The target is a WhiB family transcriptional regulator from Streptomyces.

Target sequence: MTATDLAPWPRLTGSEPCRAPDADPEDWTGTLKQRAKGKEECLANCPEATRKQCLAWALDHPTSAGSGIWAGTSYSDRRRLRELRAAATD

Starting minibinder sequence: NELLEEIEEEEIEEFLDQIKYWGGYIAFMISNGIESFTAVIDGEREIITIEDLREVRKNADKVSVRAILIDRAINKFMFEYMLRNPPQ

Predicted starting complex, target first:
């Protein structure tokens, strides 16, 4: 963790798949099978600019992101990304 | 009960690693005046309190089905809460 300013909450526009009226939040937070669906939705249907902001936020806020899918990433994905980021600064 | 059969080793491994951040859930709930939330646990509607979260943390080394179900429940709560109430 090297940032003096943590990434802010992403600027959501309402076009995100997790924001859709028929979205099932368990597809981002439930079983691993359900989370595979949420991951696919983020990667396929979330605008790239929004995903980048969402990922930056989730990487800087592990306690809020938890085990959920954020920006098409799992907890394990984000742990690996944080480790790579830390290694690059050493 | 069918949900119990969908708990995989990968999810257990993530739970054991991620449990270190559960103090953050508790701190978040306290700072926002949230004492509890309702969730469906093993087919039953339950009220999950801060003390329930503390108990899961205390016994994390004995991973249980209930602990995993509560982990999913708090993550759903946080996901929905953050989308409705974006942090400043």

All structures and binding effects described here are computed estimates and would need to be confirmed by experiment.

The first variant, E80Y+M82T, was a poorer predicted binder than the starting design, which remained the baseline. Both edits lay in the binder's third helix. Tyr80 rested on the target's Pro25 as glutamate had, and Thr82 met the target's Trp9 and Trp57 as methionine had. A short, polar threonine may have covered those rings less well, but the binder's Asp71 also lost its hydrogen bond to target Ser67, and neither edit was tested alone.

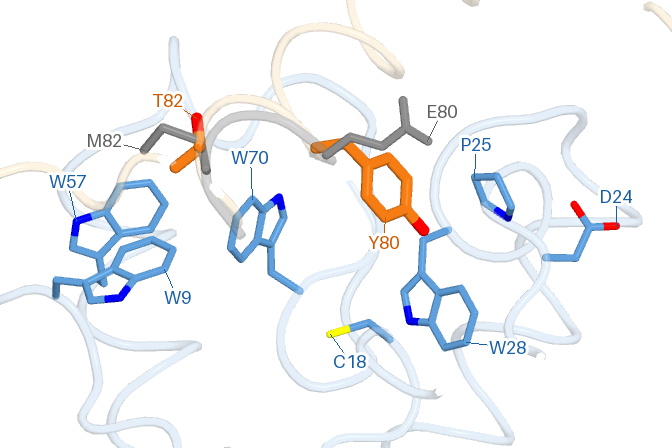
The edits E80Y+M82T near target Trp9, Pro25 and Trp57, with old side chains in gray, new ones in orange and target residues in blue. Dashes in these pictures mark polar contacts in a single prediction; some don't hold up in repeat predictions, and the text doesn't count them.

L83F, also in the third helix, left computed binding about where it was. Leucine had touched the target's Trp9 and Cys18, and phenylalanine extended to Leu12, Arg19 and Trp70 as well. Meanwhile the binder's Phe79 lost contact with target Pro25. The wider reach brought no evident benefit, and the baseline kept Leu83.

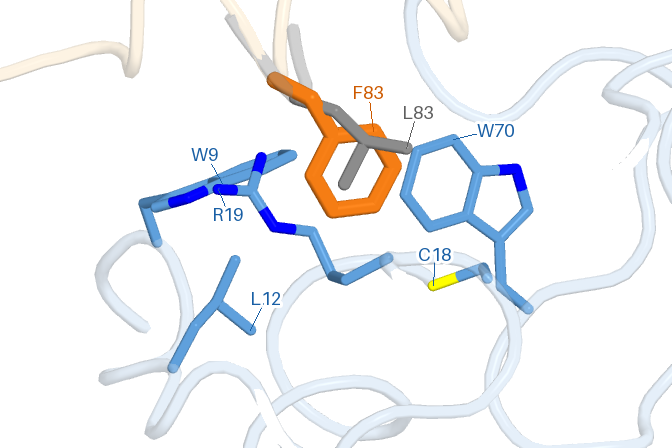
L83F among target Trp9, Leu12, Cys18, Arg19 and Trp70.

With L3N+M82I, computed binding went up, and this variant became the baseline. The binder's Leu3, in a loop, had only grazed target Thr31, and asparagine made no lasting contact. Ile82 stayed against the target's Trp9 and Trp57 and added Ser64. A branched hydrocarbon plausibly suited this aromatic patch, although the gain cannot be assigned to either edit alone.

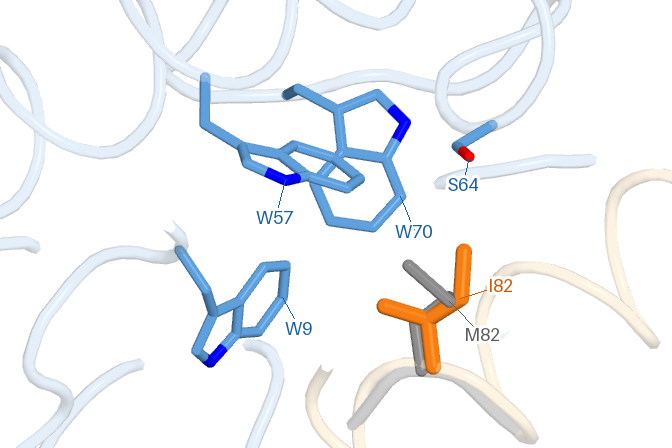
M82I beside target Trp9, Trp57, Ser64 and Trp70.

Q18T, in the binder's first helix, scored above the baseline and was carried forward. Threonine retained glutamine's contacts with the target's Ser67 and Tyr75 but gave up a hydrogen bond to the Ser67 backbone. Nearby, the binder's Tyr21 gained contact with target Thr63 and Gly66, while its Glu14 traded a hydrogen bond to target Ser76 for contact with Ser67. The shorter side chain may have let the helix settle more closely against the target.

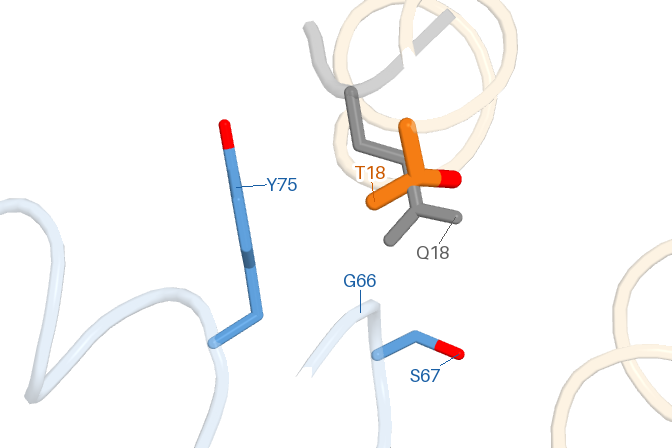
Q18T with target Gly66, Ser67 and Tyr75.

D17F+G24R brought a large predicted loss and was dropped. In the first helix, the binder's Asp17 had formed a salt bridge with target Arg79 and a hydrogen bond with Tyr75. Phenylalanine still lay against Tyr75 but could supply neither bond. Arg24 gained a hydrogen bond to target Thr63, which glycine had scarcely reached. Losing the acid is a likely cause, though the added bulk and positive charge at position 24 may have contributed.

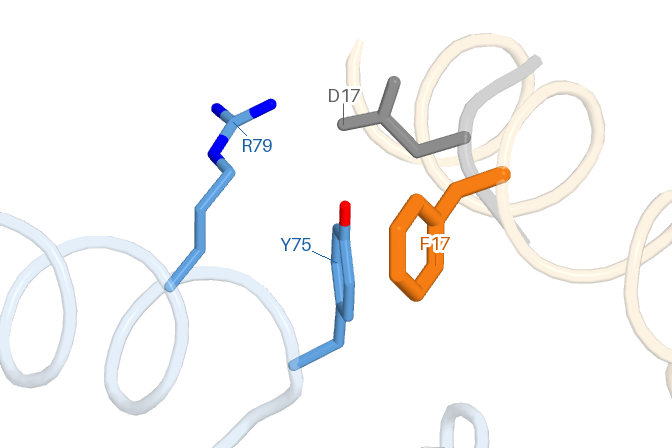
D17F opposite target Tyr75 and Arg79.

The variant E8D+R72M came out level with the baseline in the prediction and was not kept. Shortening the binder's loop residue 8 left it only brushing target Leu32, and the binder's Glu11 exchanged its salt bridge with target Arg35 for a hydrogen bond to the Leu32 backbone. In the third helix, Met72 lay along the target's Gly30 and Thr31 just as arginine had, suggesting that this contact depended more on a long side chain than on charge.

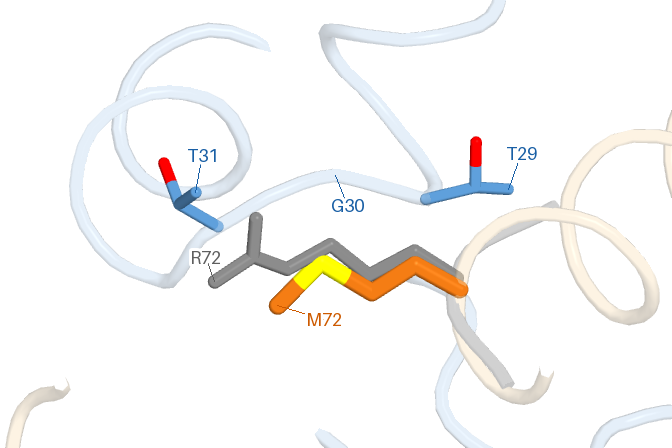
R72M alongside target Thr29, Gly30 and Thr31.

E14M+D71P scored far below the baseline and was discarded. The binder's Glu14 had paired with target Arg35 and touched Ser67 and Tyr75, whereas its Asp71 had only skimmed Ser67. The variant could not be placed reliably on the target, so its new contacts are unknown. Methionine cannot form a salt bridge, and proline tends to disrupt a helix such as the one holding position 71; either could account for the loss.

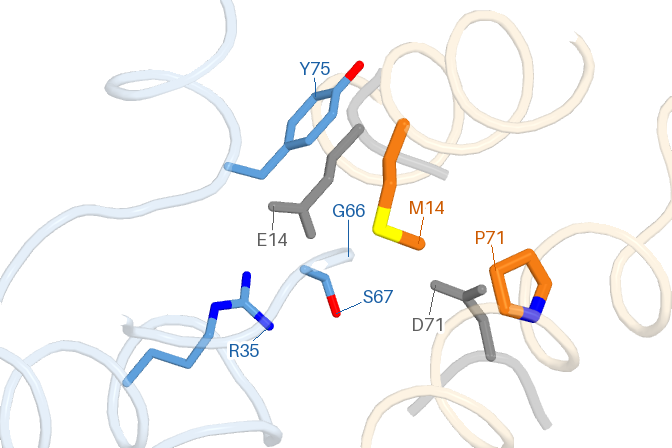
E14M+D71P with target Arg35, Gly66, Ser67 and Tyr75.

Y21F+D71H was a better predicted binder and became the new baseline. In the first helix, Phe21 met the same target residues as tyrosine had: Pro62, Thr63, Gly66 and Tyr75. His71, like aspartate, made only glancing contact with target Ser67. These contacts do not explain the gain. Removing a hydroxyl or a charge that lacked a good partner may have lowered the cost of shedding water on binding.

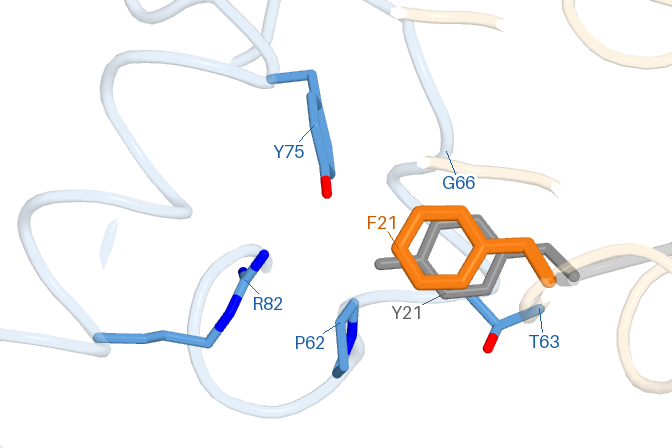
Y21F near target Pro62, Thr63, Gly66 and Tyr75.

E2D+D52E made no appreciable difference to the prediction, and the baseline stood. Binder position 2, in a loop, and position 52, in the second helix, had no persistent contact with the target before or after, and both edits preserved the negative charge.

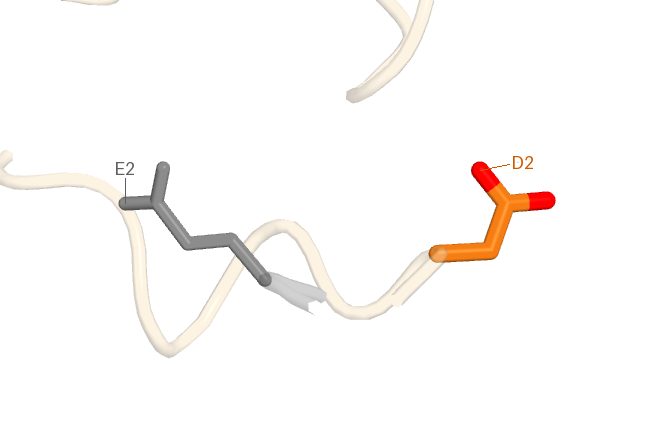
E2D with the old binder overlaid on the new pose and no target residue near enough to draw.

Computed binding went down sharply with E14W+R72Q, which was not retained. Trp14 spread over the target's Gly66, Ser67 and Tyr75, but the salt bridge to Arg35 was gone, and Gln72 let go of target Gly30 and Thr31. The binder's Glu11 also parted from target Leu32, and its Phe21 from target Pro62 and Thr63. Losses on both sides of position 14 suggest that the first helix had shifted, perhaps to accommodate the bulky indole.

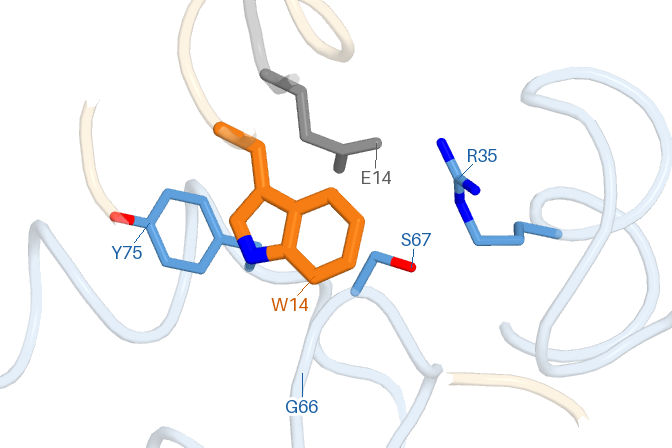
E14W amid target Arg35, Gly66, Ser67 and Tyr75.

E14I+F79M came out far behind in the prediction, leaving the baseline in place. No dependable bound arrangement emerged, so only the old contacts can guide an explanation. Isoleucine removed the charge that had faced target Arg35, while methionine replaced a third-helix ring that had nestled among the target's Cys18, Trp28, Thr29 and Trp70. The share of each edit could not be separated.

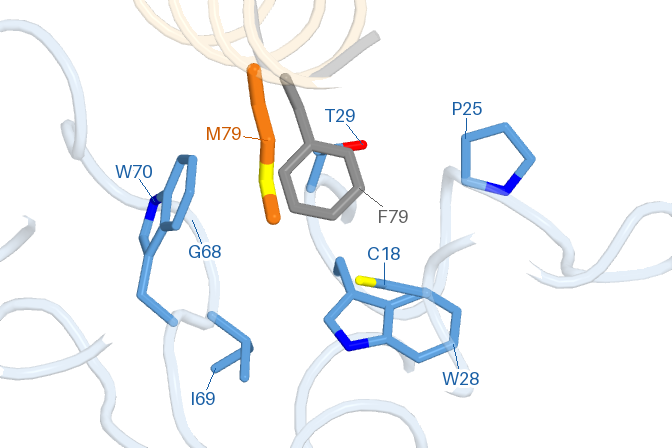
F79M with target residues including Cys18, Trp28, Thr29 and Trp70.

For E14Q+I82Q, predicted binding was essentially unchanged, and neither edit was adopted. Gln14 replaced the salt bridge to target Arg35 with a hydrogen bond to the same residue. Gln82 remained against the target's Trp9 and Trp57 and formed a hydrogen bond with the Ser64 backbone. Unless the edits offset each other, a neutral polar partner was enough for Arg35, and binder position 82 could accept a polar group that found a bond to make.

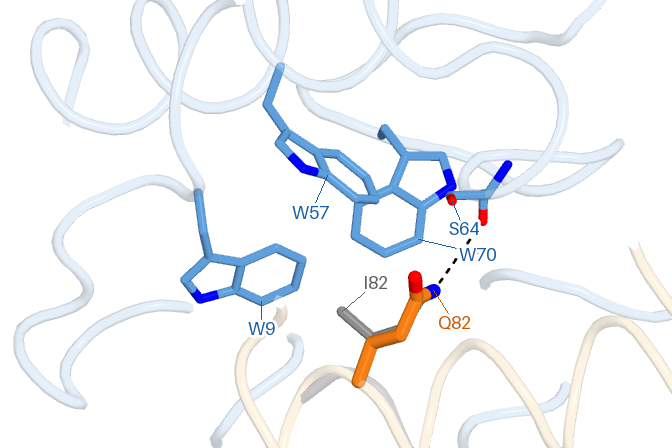
I82Q beside target Trp9, Trp57, Ser64 and Trp70.

D17E+Y25Q+E80V+R84E gave a predicted gain, and all four edits entered the baseline. In the first helix, Glu17 preserved the bonds to target Tyr75 and Arg79, and Gln25 added a hydrogen bond to the backbone of target Thr63, a residue that tyrosine had simply leaned on. In the third helix, Val80 kept the contact with target Pro25, while position 84 stayed clear of the interface. The binder's Thr18 and His71 gained hydrogen bonds to target Ser67 as its Asn75 lost one. Better polar pairing may underlie the gain, but no single edit can be credited.

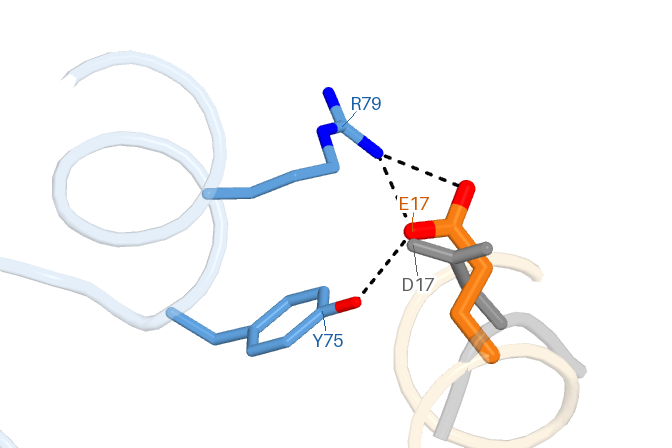
D17E opposite target Tyr75 and Arg79.

F79Y+P87D scored below the baseline and was set aside. Tyr79 kept phenylalanine's contacts with the target's Cys18, Trp28, Thr29 and Trp70. In the binder's terminal loop, Pro87 had rested against target Trp9, and aspartate did not hold that contact. Proline rings often sit favorably on aromatic faces, whereas a carboxylate generally prefers water.

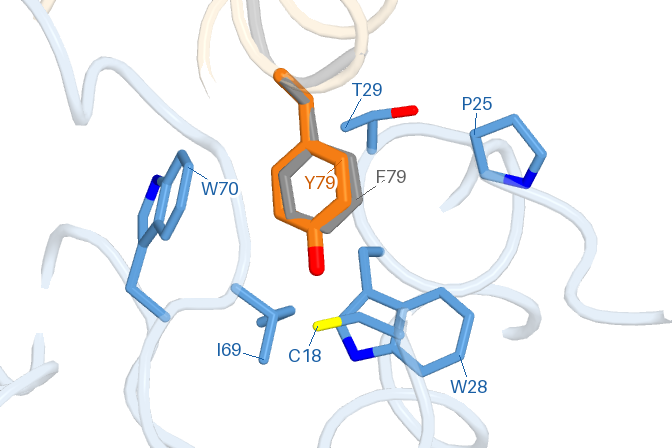
F79Y, from the paired variant, near target Cys18, Trp28, Thr29 and Trp70.

F79Y alone scored about even with the baseline, which retained Phe79. The ring again met the same target residues, so the extra hydroxyl appeared to be tolerated without adding anything. This comparison points to P87D, and probably the lost contact with target Trp9, as the source of the preceding variant's decline.

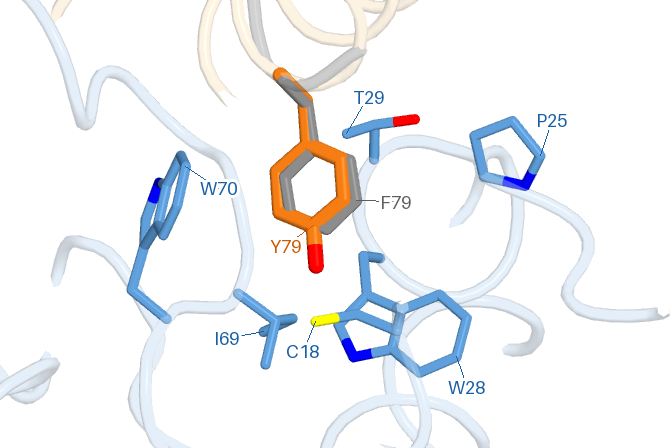
F79Y as a single edit near target Cys18, Trp28, Thr29 and Trp70.

E14F was a much poorer predicted binder, so Glu14 stayed. Phenylalanine touched the target's Arg35 and Ser67 but formed no salt bridge. The binder's Glu8 and Glu11 lost their packing against target Leu32, although Glu11 gained a hydrogen bond to its backbone, and binder Thr18 lost its bond to target Ser67. Here the loss belonged to position 14 alone. Together with the tolerated glutamine, it suggests that Arg35 needed a hydrogen-bond acceptor at this spot, for which hydrophobic contact was no substitute.

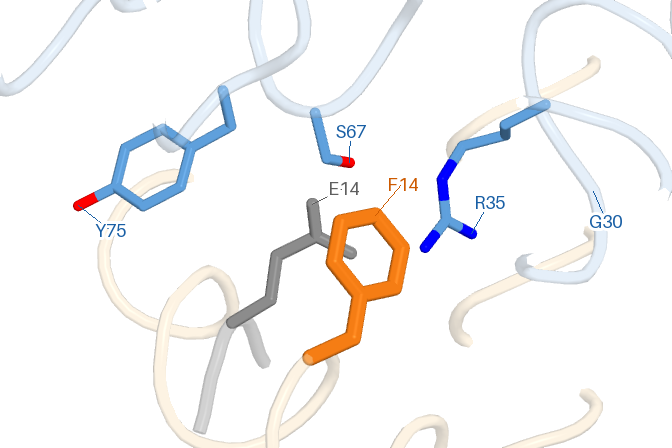
E14F with target Gly30, Arg35, Ser67 and Tyr75.

F21L+I82F produced neither a predicted gain nor a loss and was not carried forward. Leu21 kept the target's Pro62 and Thr63 as neighbors and exchanged Tyr75 for Gly66. Phe82 met the target's Trp9, Trp57 and Ser64, as isoleucine had. Both binder positions seemed to accept aliphatic or aromatic side chains, though opposing effects could have cancelled.

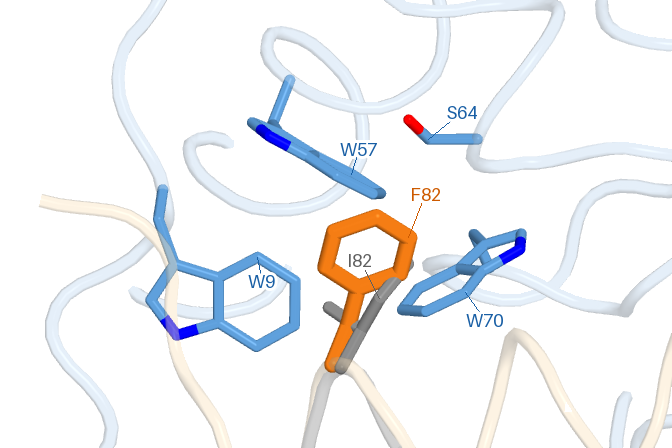
I82F beside target Trp9, Trp57, Ser64 and Trp70.

With G24N+K76N, computed binding went down, and the baseline was kept. In the third helix, the binder's Lys76 had lain across target Pro25 and formed a salt bridge with Glu26; asparagine gave up both for a hydrogen bond to target Thr29. Asn24 made fuller contact with target Thr63 than glycine had, but the binder's Gln25 lost its packing there. Either the missing charge pair or crowding near Thr63 could explain the result.

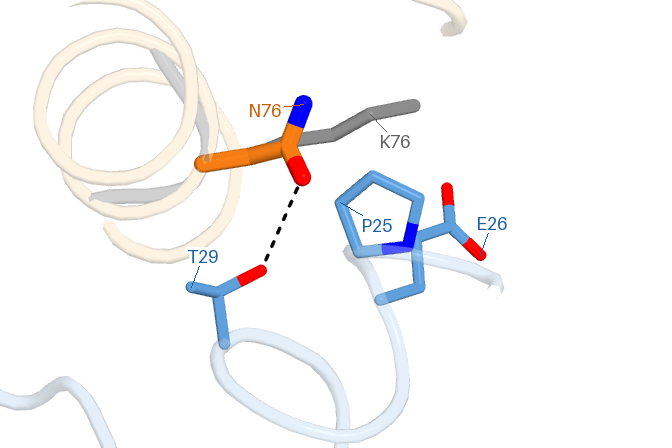
K76N near target Pro25, Glu26 and Thr29.

The best design overall was therefore the baseline established by D17E+Y25Q+E80V+R84E, which also carried L3N, Q18T, Y21F, D71H and M82I. It came out far ahead of the starting design in the prediction, with a confidently modelled interface.

Final sequence: NENLEEIEEEEIEEFLETIKFWGGQIAFMISNGIESFTAVIDGEREIITIEDLREVRKNADKVSVRAILIHRAINKFMFVYILENPPQ

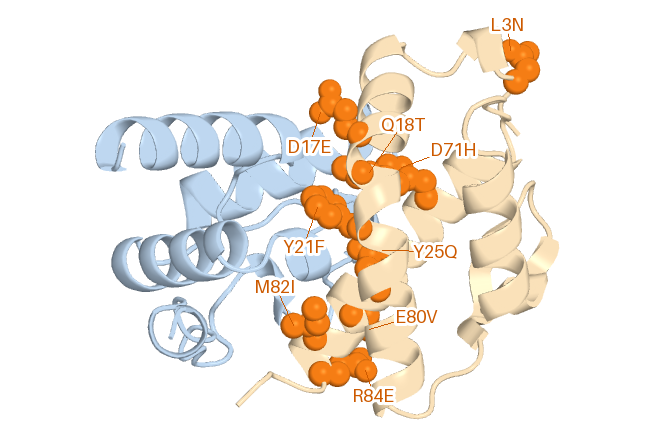
The whole final complex, with the target in pale blue, the binder in pale orange and side chains that differ from the start as orange spheres.

Against this target, the predictions favored a largely polar first helix on the binder. Position 14 did well with glutamate facing target Arg35, and glutamine appeared acceptable. An acid at 17 served the target's Tyr75 and Arg79, a compact threonine at 18 suited Ser67, and a hydrophobic side chain at 21 covered Pro62 and Thr63. The best design also used Gln25 to bond to the target's Thr63 backbone.

On the third helix, the predictions favored mostly nonpolar contact: an aromatic ring at 79 against the target's Trp28 and Trp70, isoleucine at 82 against Trp9 and Trp57, with phenylalanine or glutamine apparently tolerated, and leucine or phenylalanine at 83. Around these, the best design kept a long side chain at 72, Lys76 opposite target Glu26, and the loop residue Pro87 on target Trp9.

The clearest thing to avoid was a hydrophobic residue at binder position 14, since every variant carrying one suffered a large predicted loss. Aspartate at 87 also appeared unfavorable. Removing the charge at 17 or 76, enlarging Gly24, or introducing Pro71, Gln72, Met79 or Thr82 accompanied predicted losses too, but these edits were tried only in combination, so their individual costs remain uncertain.